Mutating an antibody Fv against Pahsextavirus anthranilate phosphoribosyltransferase

The target is anthranilate phosphoribosyltransferase from Pahsextavirus, or possibly one domain of it: MYTNEMLEQVLTAMLDSGSIHEDTCHALLATNTKMIPRIGKFVEQGTLSIKTANSIMAGLRQLRANR

The starting heavy chain (HC) and light chain (LC), each numbered sequentially: VH: EVQLQQSGAEVVRSGASVKLSCTASGFNSTDYEIHWVKQRPEKGLEWIGWIKNKGKTKYVPKFQGKATMTADTSSNTAYLQLSSLTSEDTAVYYCNAIAWVGGEFMDYWGQGTLVTVSA VL: DIVMTQSQKFMSTSVGDRVSITCKASQNVGNFLAWYQQKPGQSPKLMIYSASNRYTGVPDRFTGSGSGTDFTLTISNMQSEDLADYFCQQDKIGNETFGAGTKLELK

Predicted structure:
Amino acid sequence: MYTNEMLEQVLTAMLDSGSIHEDTCHALLATNTKMIPRIGKFVEQGTLSIKTANSIMAGLRQLRANR
Amino acid sequence: EVQLQQSGAEVVRSGASVKLSCTASGFNSTDYEIHWVKQRPEKGLEWIGWIKNKGKTKYVPKFQGKATMTADTSSNTAYLQLSSLTSEDTAVYYCNAIAWVGGEFMDYWGQGTLVTVSA
Amino acid sequence: DIVMTQSQKFMSTSVGDRVSITCKASQNVGNFLAWYQQKPGQSPKLMIYSASNRYTGVPDRFTGSGSGTDFTLTISNMQSEDLADYFCQQDKIGNETFGAGTKLELK
């Protein structure tokens, strides 16, 4: 299960490195849908690149594996 | 089975243009990007840019004016045109398809096309 | 213009060794770092993406580590099929650049 808390942690690290735009982070966090379909919708809409979506997902998986 | 089939080797004259193709098959999704990569033995791998299946492109600045990427979504074929060829354009050119489907990253490469520029 | 530096062009190794290949980015690339393997006459193959994630089908003896500017690809228990060129690649905000590569050779 992926939570908005986990997503925020991943996105904060990506913002710090300049890997994602702040508006995209706010939109992702404001959306109340399941995580994988949510990210997929942003890719379809062109608001996330494939590489960025993959980086977000990799970060989420790593946080889940650390619990 | 996902496959990227690239067009055959080209020997072309300096100053001419060449158009390379990359045909994708076996994808269950139409939302993928085609990246083009140039390889010379002494210069390694150089990213040219990407094209989405809806035609949006991005180029590395050094290849703007040299390279033109286009796509035909009805045939799942991407094209790389190289203009005003010089000996510096002699290289292998790869297409690289990436996609993100259901949380999974997918990365596939064509076999490469050798372009040889003769005087 | 993010320059990716692989300081070792060649590395001599033997089957069973632990090998570490390094890559340094000229700017912070976060975890937007991939490792590719290429054998003579073949196209590159993705091994590691997002700095530390193994791509599908990659043996677990391949481990990626690092973040920001300093990255390492480690091959534990090196096998003969692992002899290849290894390239790092950054994709911060879609401006991809590659390292010059590190060739693993038998001692």
């Amino acid at each position: 299960m992926y939570t908005n808390e986990m997503l925020e942690q991943v996105l904060t690290a990506m913002l710090d490195s300049g890997s994602i735009h702040e508006d995209t982070c706010h939109a992702l966090l404001a959306t109340n849908t399941k995580m994988i379909p949510r990210i997929g919708k942003f890719v379809e809409q062109g608001t996330l690149s494939i590489k960025t979506a993959n980086s977000i997902m990799a970060g989420l998986r790593q946080l889940r594996a650390n619990r | 089975e996902v496959q990227l089939q690239q067009s055959g080797a080209e020997v072309v004259r300096s100053g001419a243009s060449v158009k390379l193709s990359c045909t994708a098959s076996g994808f269950n999704s139409t939302d993928y990007e085609i990246h083009w990569v140039k390889q010379r033995p002494e210069k390694g791998l150089e990213w040219i840019g990407w094209i989405k299946n809806k035609g949006k492109t991005k180029y590395v600045p050094k290849f703007q004016g040299k390279a033109t990427m286009t796509a035909d979504t009805s045939s799942n074929t991407a094209y790389l045109q190289l203009s005003s060829l010089t000996s510096e354009d002699t290289a292998v050119y790869y297409c690289n398809a990436i996609a993100w489907v259901g949380g999974e990253f997918m990365d596939y490469w064509g076999q490469g096309t050798l372009v040889t520029v003769s005087a | 213009d993010i320059v990716m530096t692989q300081s070792q062009k060649f590395m001599s190794t033997s089957v069973g060794d632990r090998v570490s290949i390094t890559c340094k980015a000229s700017q912070n690339v976060g975890n937007f770092l991939a490792w590719y393997q290429q054998k003579p006459g073949q196209s590159p193959k993705l091994m590691i993406y997002s700095a530390s994630n193994r791509y599908t089908g990659v043996p677990d003896r391949f481990t990626g580590s690092g973040s920001g500017t300093d990255f390492t690809l480690t091959i534990s228990n090196m096998q003969s099929e692992d002899l290849a060129d290894y390239f790092c690649q950054q994709d911060k905000i879609g401006n991809e650049t590659f390292g010059a590569g590190t060739k693993l050779e038998l001692k």

All structures and effects on binding here are a prediction model's presumably reasonable guesses, and none has been measured.

1. Does a design with HC I to W at position 98 and LC I to Q at position 93 lose affinity for the target? Yes, predicted affinity falls sharply, so the starting design remains the baseline. HC I98 rests against target I50 and K51, while LC I93 only grazes target G18 and S19. The mutant cannot be placed reliably on the target. A bulky indole may crowd the space that isoleucine fills, but either mutation could be responsible.

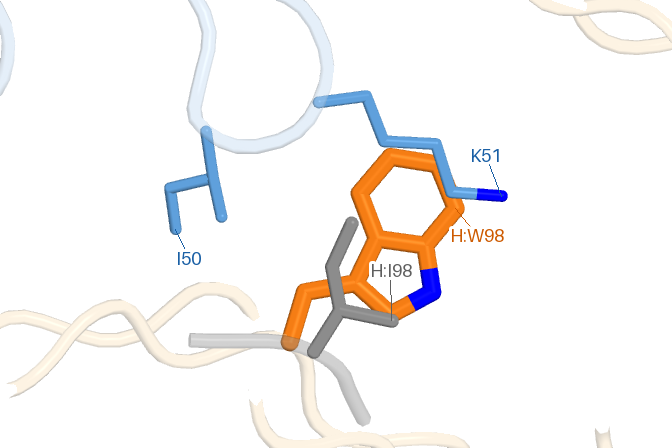
HC I to W at position 98 beside target I50 and K51, with the old side chain gray, the new one orange and target residues blue. These views use one predicted model apiece and draw its polar contacts as dashes; a bond that most other predictions lack is treated as absent in the text.

2. Would you expect HC F to R at position 105 and LC F to N at position 32 to help the binder engage? No, they should greatly hinder engagement. HC F105 lies against target I50 and N54, and LC F32 covers target M14, S19, T52 and S55. No dependable complex emerges with both rings replaced by polar groups. Lost hydrophobic contact is a plausible cause, as is a new positive charge near target K51.

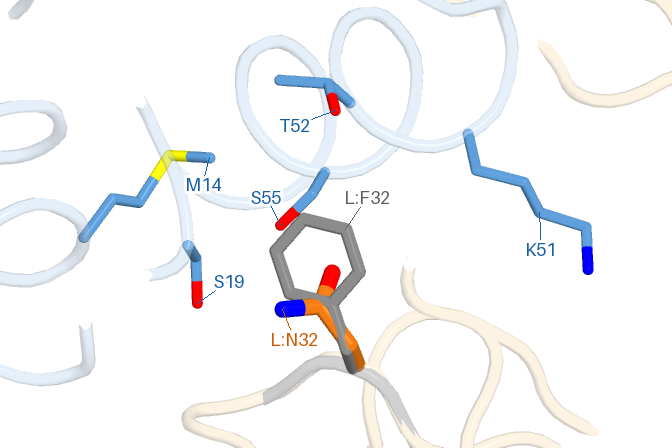
LC F to N at position 32, overlaid on the baseline's pose, with target M14, S19, K51, T52 and S55.

3. Do HC I to V at position 98 and LC S to A at position 52 reduce binding? Yes, they reduce predicted binding and leave the binding mode uncertain. LC S52 has no consistent target contact, so suspicion falls on HC V98, which is a carbon shorter and may reach target I50 and K51 less well. The pairing prevents a firm assignment.

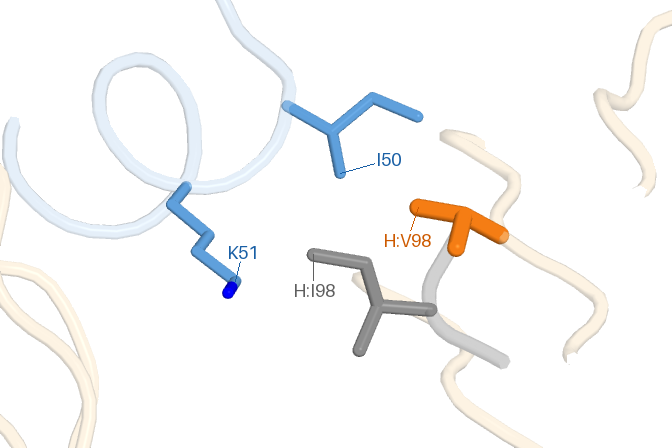
HC I to V at position 98, with target I50 and K51.

4. If built, would a design with HC G to W at position 103 and LC S to K at position 52 outbind the baseline? Probably not; it is predicted to fall far short. The backbone of HC G103 hydrogen-bonds to target R61, and tryptophan may disturb the loop shape behind that bond. With no trustworthy structure for the mutant, the added lysine cannot be cleared either.

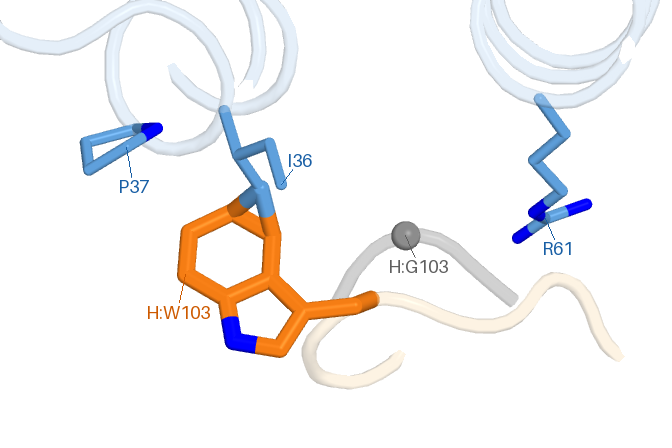
HC G to W at position 103, with target I36, P37 and R61.

5. How does HC F to M at position 105 rate as a change to binding? Most likely neutral, by prediction, and the baseline stays. Flexible, hydrophobic methionine keeps the contacts with target I50 and N54, reaches K51 and adds a backbone hydrogen bond to N54. Losses elsewhere may offset this: HC I98 parts from target K51, HC W100 parts from target G40, and LC N31 loses its hydrogen bond to target S55.

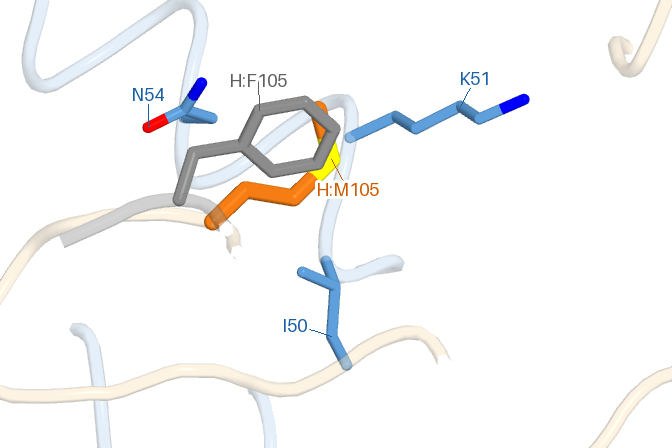
HC F to M at position 105, with target I50, K51 and N54.

6. Gain, loss or no change from HC G to V at position 102? A loss in predicted binding. HC G102 only brushes target I36, and the mutant has no well-defined placement, so contacts explain little. Glycine allows backbone angles that branched valine resists, and this CDR-H3 loop may need that freedom.

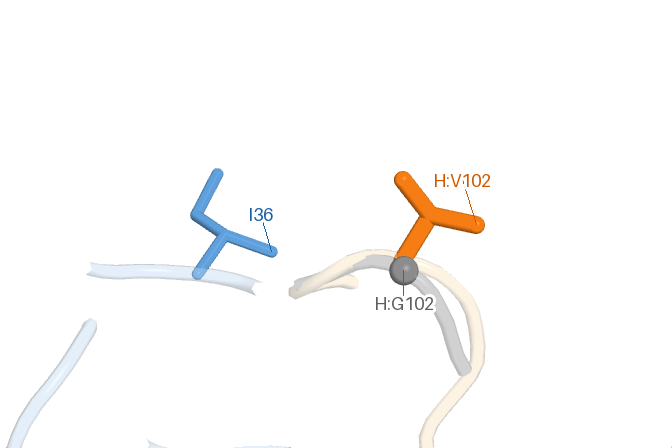
HC G to V at position 102, with target I36.

7. Does HC G to N at position 103 cost affinity? Yes, much of the predicted affinity is lost, and no reliable complex is found. The baseline's hydrogen bond to target R61 comes from the backbone, which asparagine also has. The loss therefore suggests that the loop needs glycine's flexibility or has no room for a side chain here.

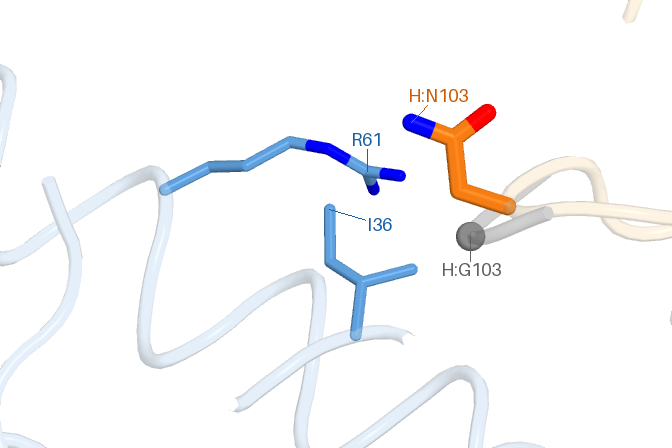
HC G to N at position 103, with target I36 and R61.

8. Should LC S to N at position 50 and LC N to S at position 53 help engagement? No, they are expected to hinder it severely. LC S50 skims target N54, S55 and A58, and LC N53 just reaches target A58. Such light contacts do not explain so large a loss, and the mutant's placement is unresolved. The swap preserves composition, so where the larger side chain sits may matter.

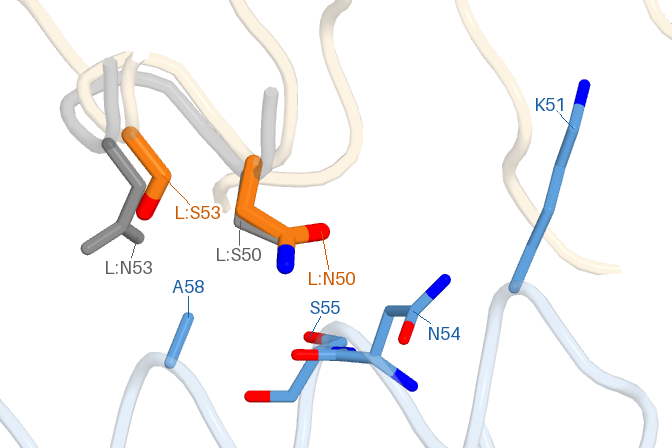
LC S to N at position 50 and N to S at position 53, with target K51, N54, S55 and A58.

9. Does LC G to F at position 30 reduce binding? Yes, modelled binding drops steeply, with no convincing arrangement of the complex. LC G30 makes only glancing contact with target S17, but its neighbors do more: LC N28 leans on target S17, and LC N31 hydrogen-bonds to target S55. A large ring could displace this stretch of CDR-L1.

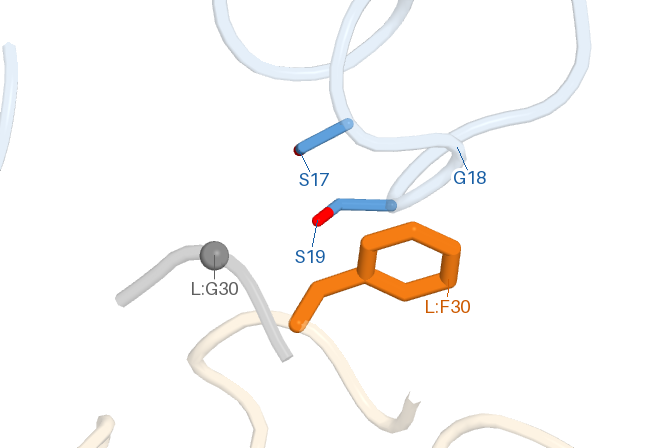
LC G to F at position 30, with target S17, G18 and S19.

10. Would a design built with HC D to E at position 31 and HC G to T at position 103 beat the baseline? Probably not; its computed binding is far weaker and its placement uncertain. HC D31 sits near the like charge of target E44, and glutamate keeps that charge. Threonine may upset the backbone bond to target R61, consistent with the other replacements of HC G103, though its effect is not isolated.

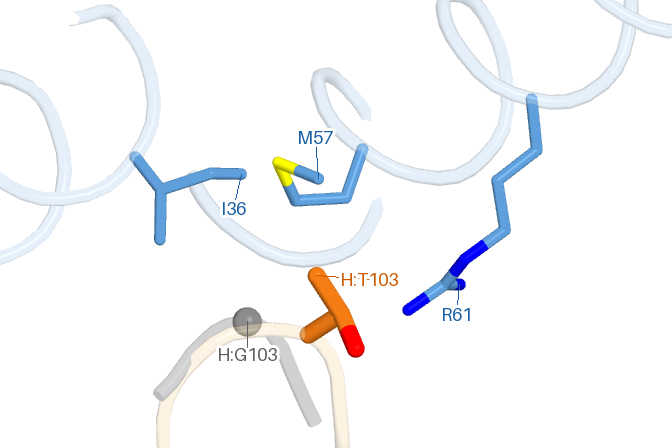
HC G to T at position 103, with target I36, M57 and R61.

11. How would you rate LC S to D at position 50 together with LC I to L at position 93? Most likely very harmful to predicted binding. Aspartate brings a charge near the uncharged target N54, S55 and A58, while leucine moves a branch point near target G18 and S19. Both original contacts are faint and the mutant has no dependable binding mode, so the cause stays open.

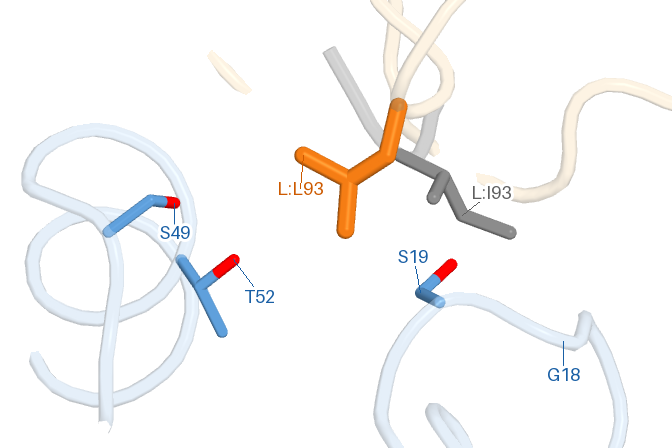
LC I to L at position 93, overlaid on the baseline's pose, with target G18, S19, S49 and T52.

12. Gain, loss or no change from LC F to L at position 32? A predicted gain, and this design becomes the baseline. LC F32 touches target M14, S19, T52 and S55, whereas leucine keeps only S19. The contacts alone do not explain the improvement. Perhaps a smaller hydrophobic side chain lets the surrounding interface settle more comfortably.

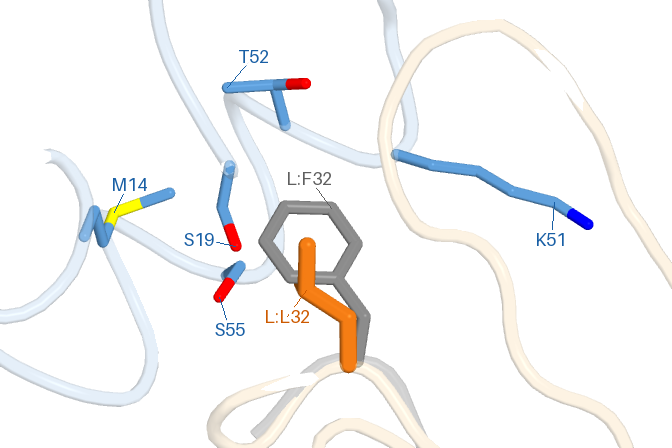
LC F to L at position 32, with target M14, S19, K51, T52 and S55.

13. Does the new baseline lose affinity with HC F to L at position 105? Yes, the predicted loss is large, and the complex becomes uncertain. Methionine is tolerated here in design 5, so an aromatic ring seems unnecessary. Leucine is also hydrophobic, but its shorter, branched shape may fail to span target I50 and N54.

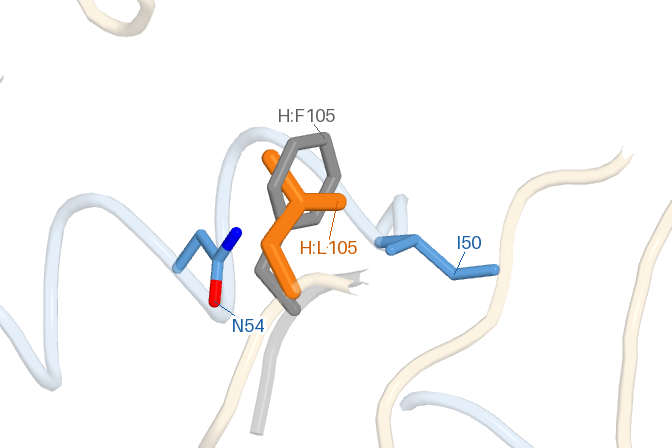
HC F to L at position 105, with target I50 and N54.

14. Would you expect HC W to F at position 100 and HC F to M at position 105 to help engagement? No, they should hinder it. HC F100 keeps tryptophan's contacts with target I39, G40, A53, N54 and M57 but loses I50. HC M105 also leaves target I50, retaining only N54. A new contact between LC N53 and target A58 evidently does not compensate. Uncovering the hydrophobic target I50 is a likely cost, though neither mutation can be blamed alone.

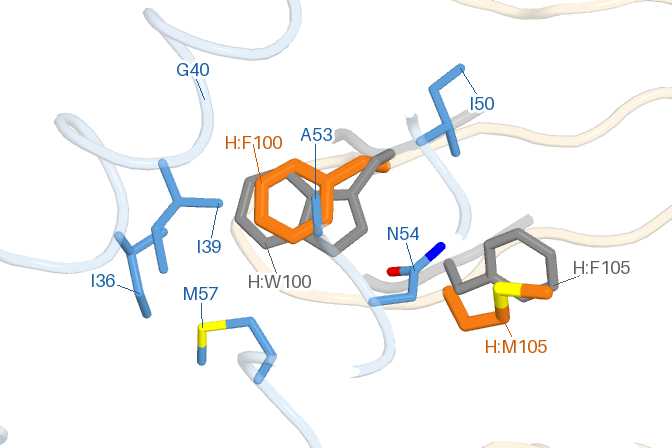
HC W to F at position 100 and F to M at position 105, with target I36, I39, G40, I50, A53, N54 and M57.

15. Do HC F to M at position 105 and LC D to S at position 91 reduce binding? No, they greatly increase predicted binding, and both join the baseline. HC M105 holds target I50 and N54 and adds K51, while LC S91 only grazes that lysine, which aspartate presses against. LC Q89 now hydrogen-bonds to target K51, and HC E33 to the backbone of target I50. HC W100 trades target G40 for V43, and HC E104 loses its salt bridge to target R61. The smaller serine may give target K51 room to find better partners. Methionine alone is neutral on the starting design, but serine is never tried alone, so the credit belongs to the pair.

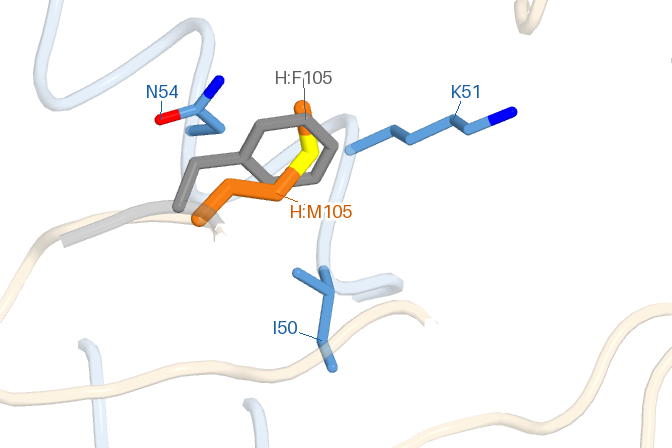
HC F to M at position 105, with target I50, K51 and N54.

16. If built, would a design with LC L to Y at position 32 bind better than the baseline? Probably not; it is predicted to fall far short. Tyrosine keeps the contact with target S19, hydrogen-bonds to its backbone and reaches T52 and S55. However, HC E33 loses its bond to target I50, HC I98 leaves target K51, and HC W100 leaves target I39. As phenylalanine also trails leucine here, a ring may buy local contact at the expense of the overall fit.

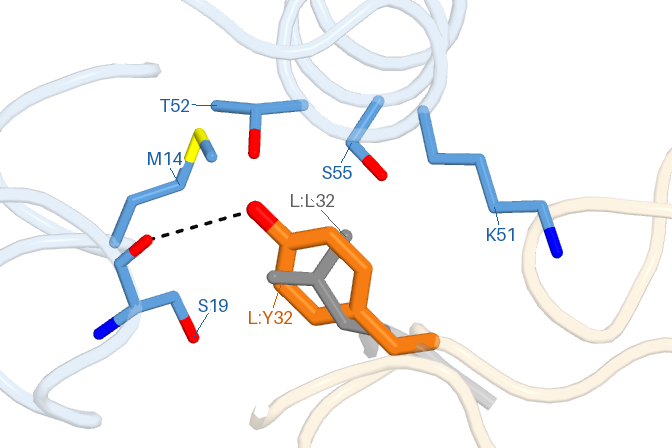
LC L to Y at position 32, with target M14, S19, K51, T52 and S55.

17. How do HC K to N at position 52 and HC M to F at position 106 rate for binding? Most likely neutral, by prediction, and neither is kept. HC position 52 just brushes target G46 with either side chain, and HC position 106 has no lasting target contact before or after. HC D31 gains a contact with target V43, without evident benefit.

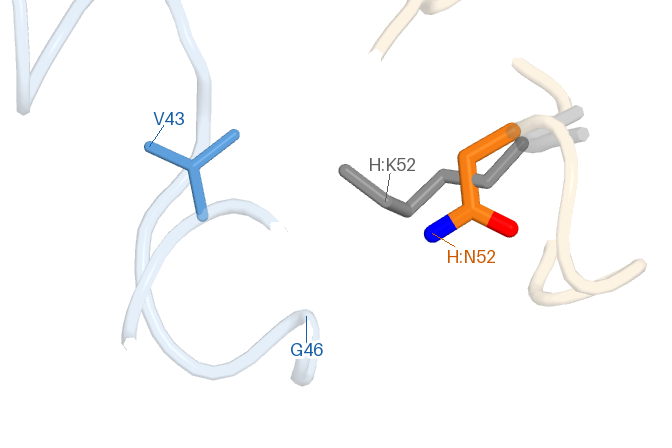
HC K to N at position 52, with target V43 and G46.

18. Gain, loss or no change from LC N to I at position 95? Essentially no change in predicted binding, so the baseline stands. Although this position lies in CDR-L3, neither side chain consistently meets the target, which probably explains why trading a polar group for a hydrophobic one matters so little.

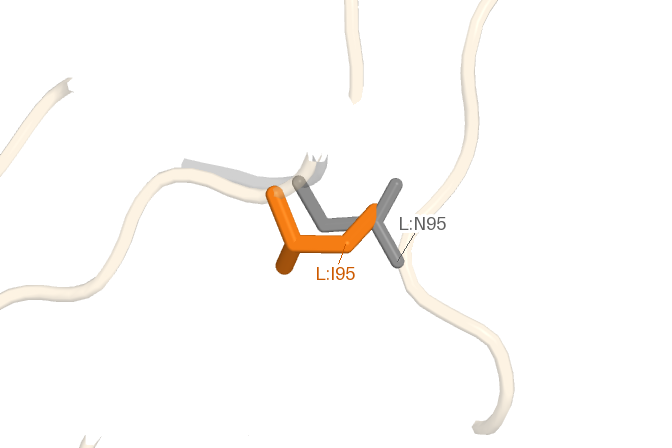
LC N to I at position 95, with no target residue close enough to draw.

The best overall is design 15, predicted to bind far better than the start. It carries LC F to L at position 32, HC F to M at position 105 and LC D to S at position 91.

Its sequence is: VH: EVQLQQSGAEVVRSGASVKLSCTASGFNSTDYEIHWVKQRPEKGLEWIGWIKNKGKTKYVPKFQGKATMTADTSSNTAYLQLSSLTSEDTAVYYCNAIAWVGGEMMDYWGQGTLVTVSA VL: DIVMTQSQKFMSTSVGDRVSITCKASQNVGNLLAWYQQKPGQSPKLMIYSASNRYTGVPDRFTGSGSGTDFTLTISNMQSEDLADYFCQQSKIGNETFGAGTKLELK

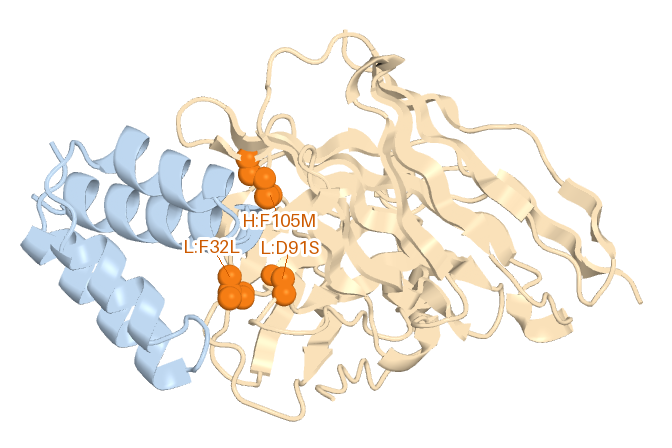
The whole final complex, with the target pale blue, the binder pale orange and side chains that differ from the start as orange spheres.

The predictions favor a binder that covers target I50 with hydrophobic side chains and offers polar partners to target K51. HC W100 supplies a broad ring across target I39, V43, I50, A53, N54 and M57, supported by HC I98 and a long, flexible HC M105, best paired with a small LC S91. Target K51 takes a salt bridge from LC E96 and a hydrogen bond from LC Q89, while HC E33 bonds to the backbone of target I50.

Around this center, they favor a compact hydrophobic LC L32 against target S19 and glycines at HC positions 102 and 103, the latter offering its backbone to target R61. The best design also keeps hydrogen bonds from LC N31 to target S55 and from LC K92 to the backbone of target S17, with LC I93 lying along target S19, I20 and H21.

The predictions disfavor replacing those HC glycines, putting a ring at LC position 30 or 32, using leucine at HC position 105, and uncovering target I50. Mutations at HC positions 98 and 100 and LC positions 50 and 93 also look risky, though they appear only in pairs. Extra local contact seems not to pay when it loosens the hold on target I50 and K51.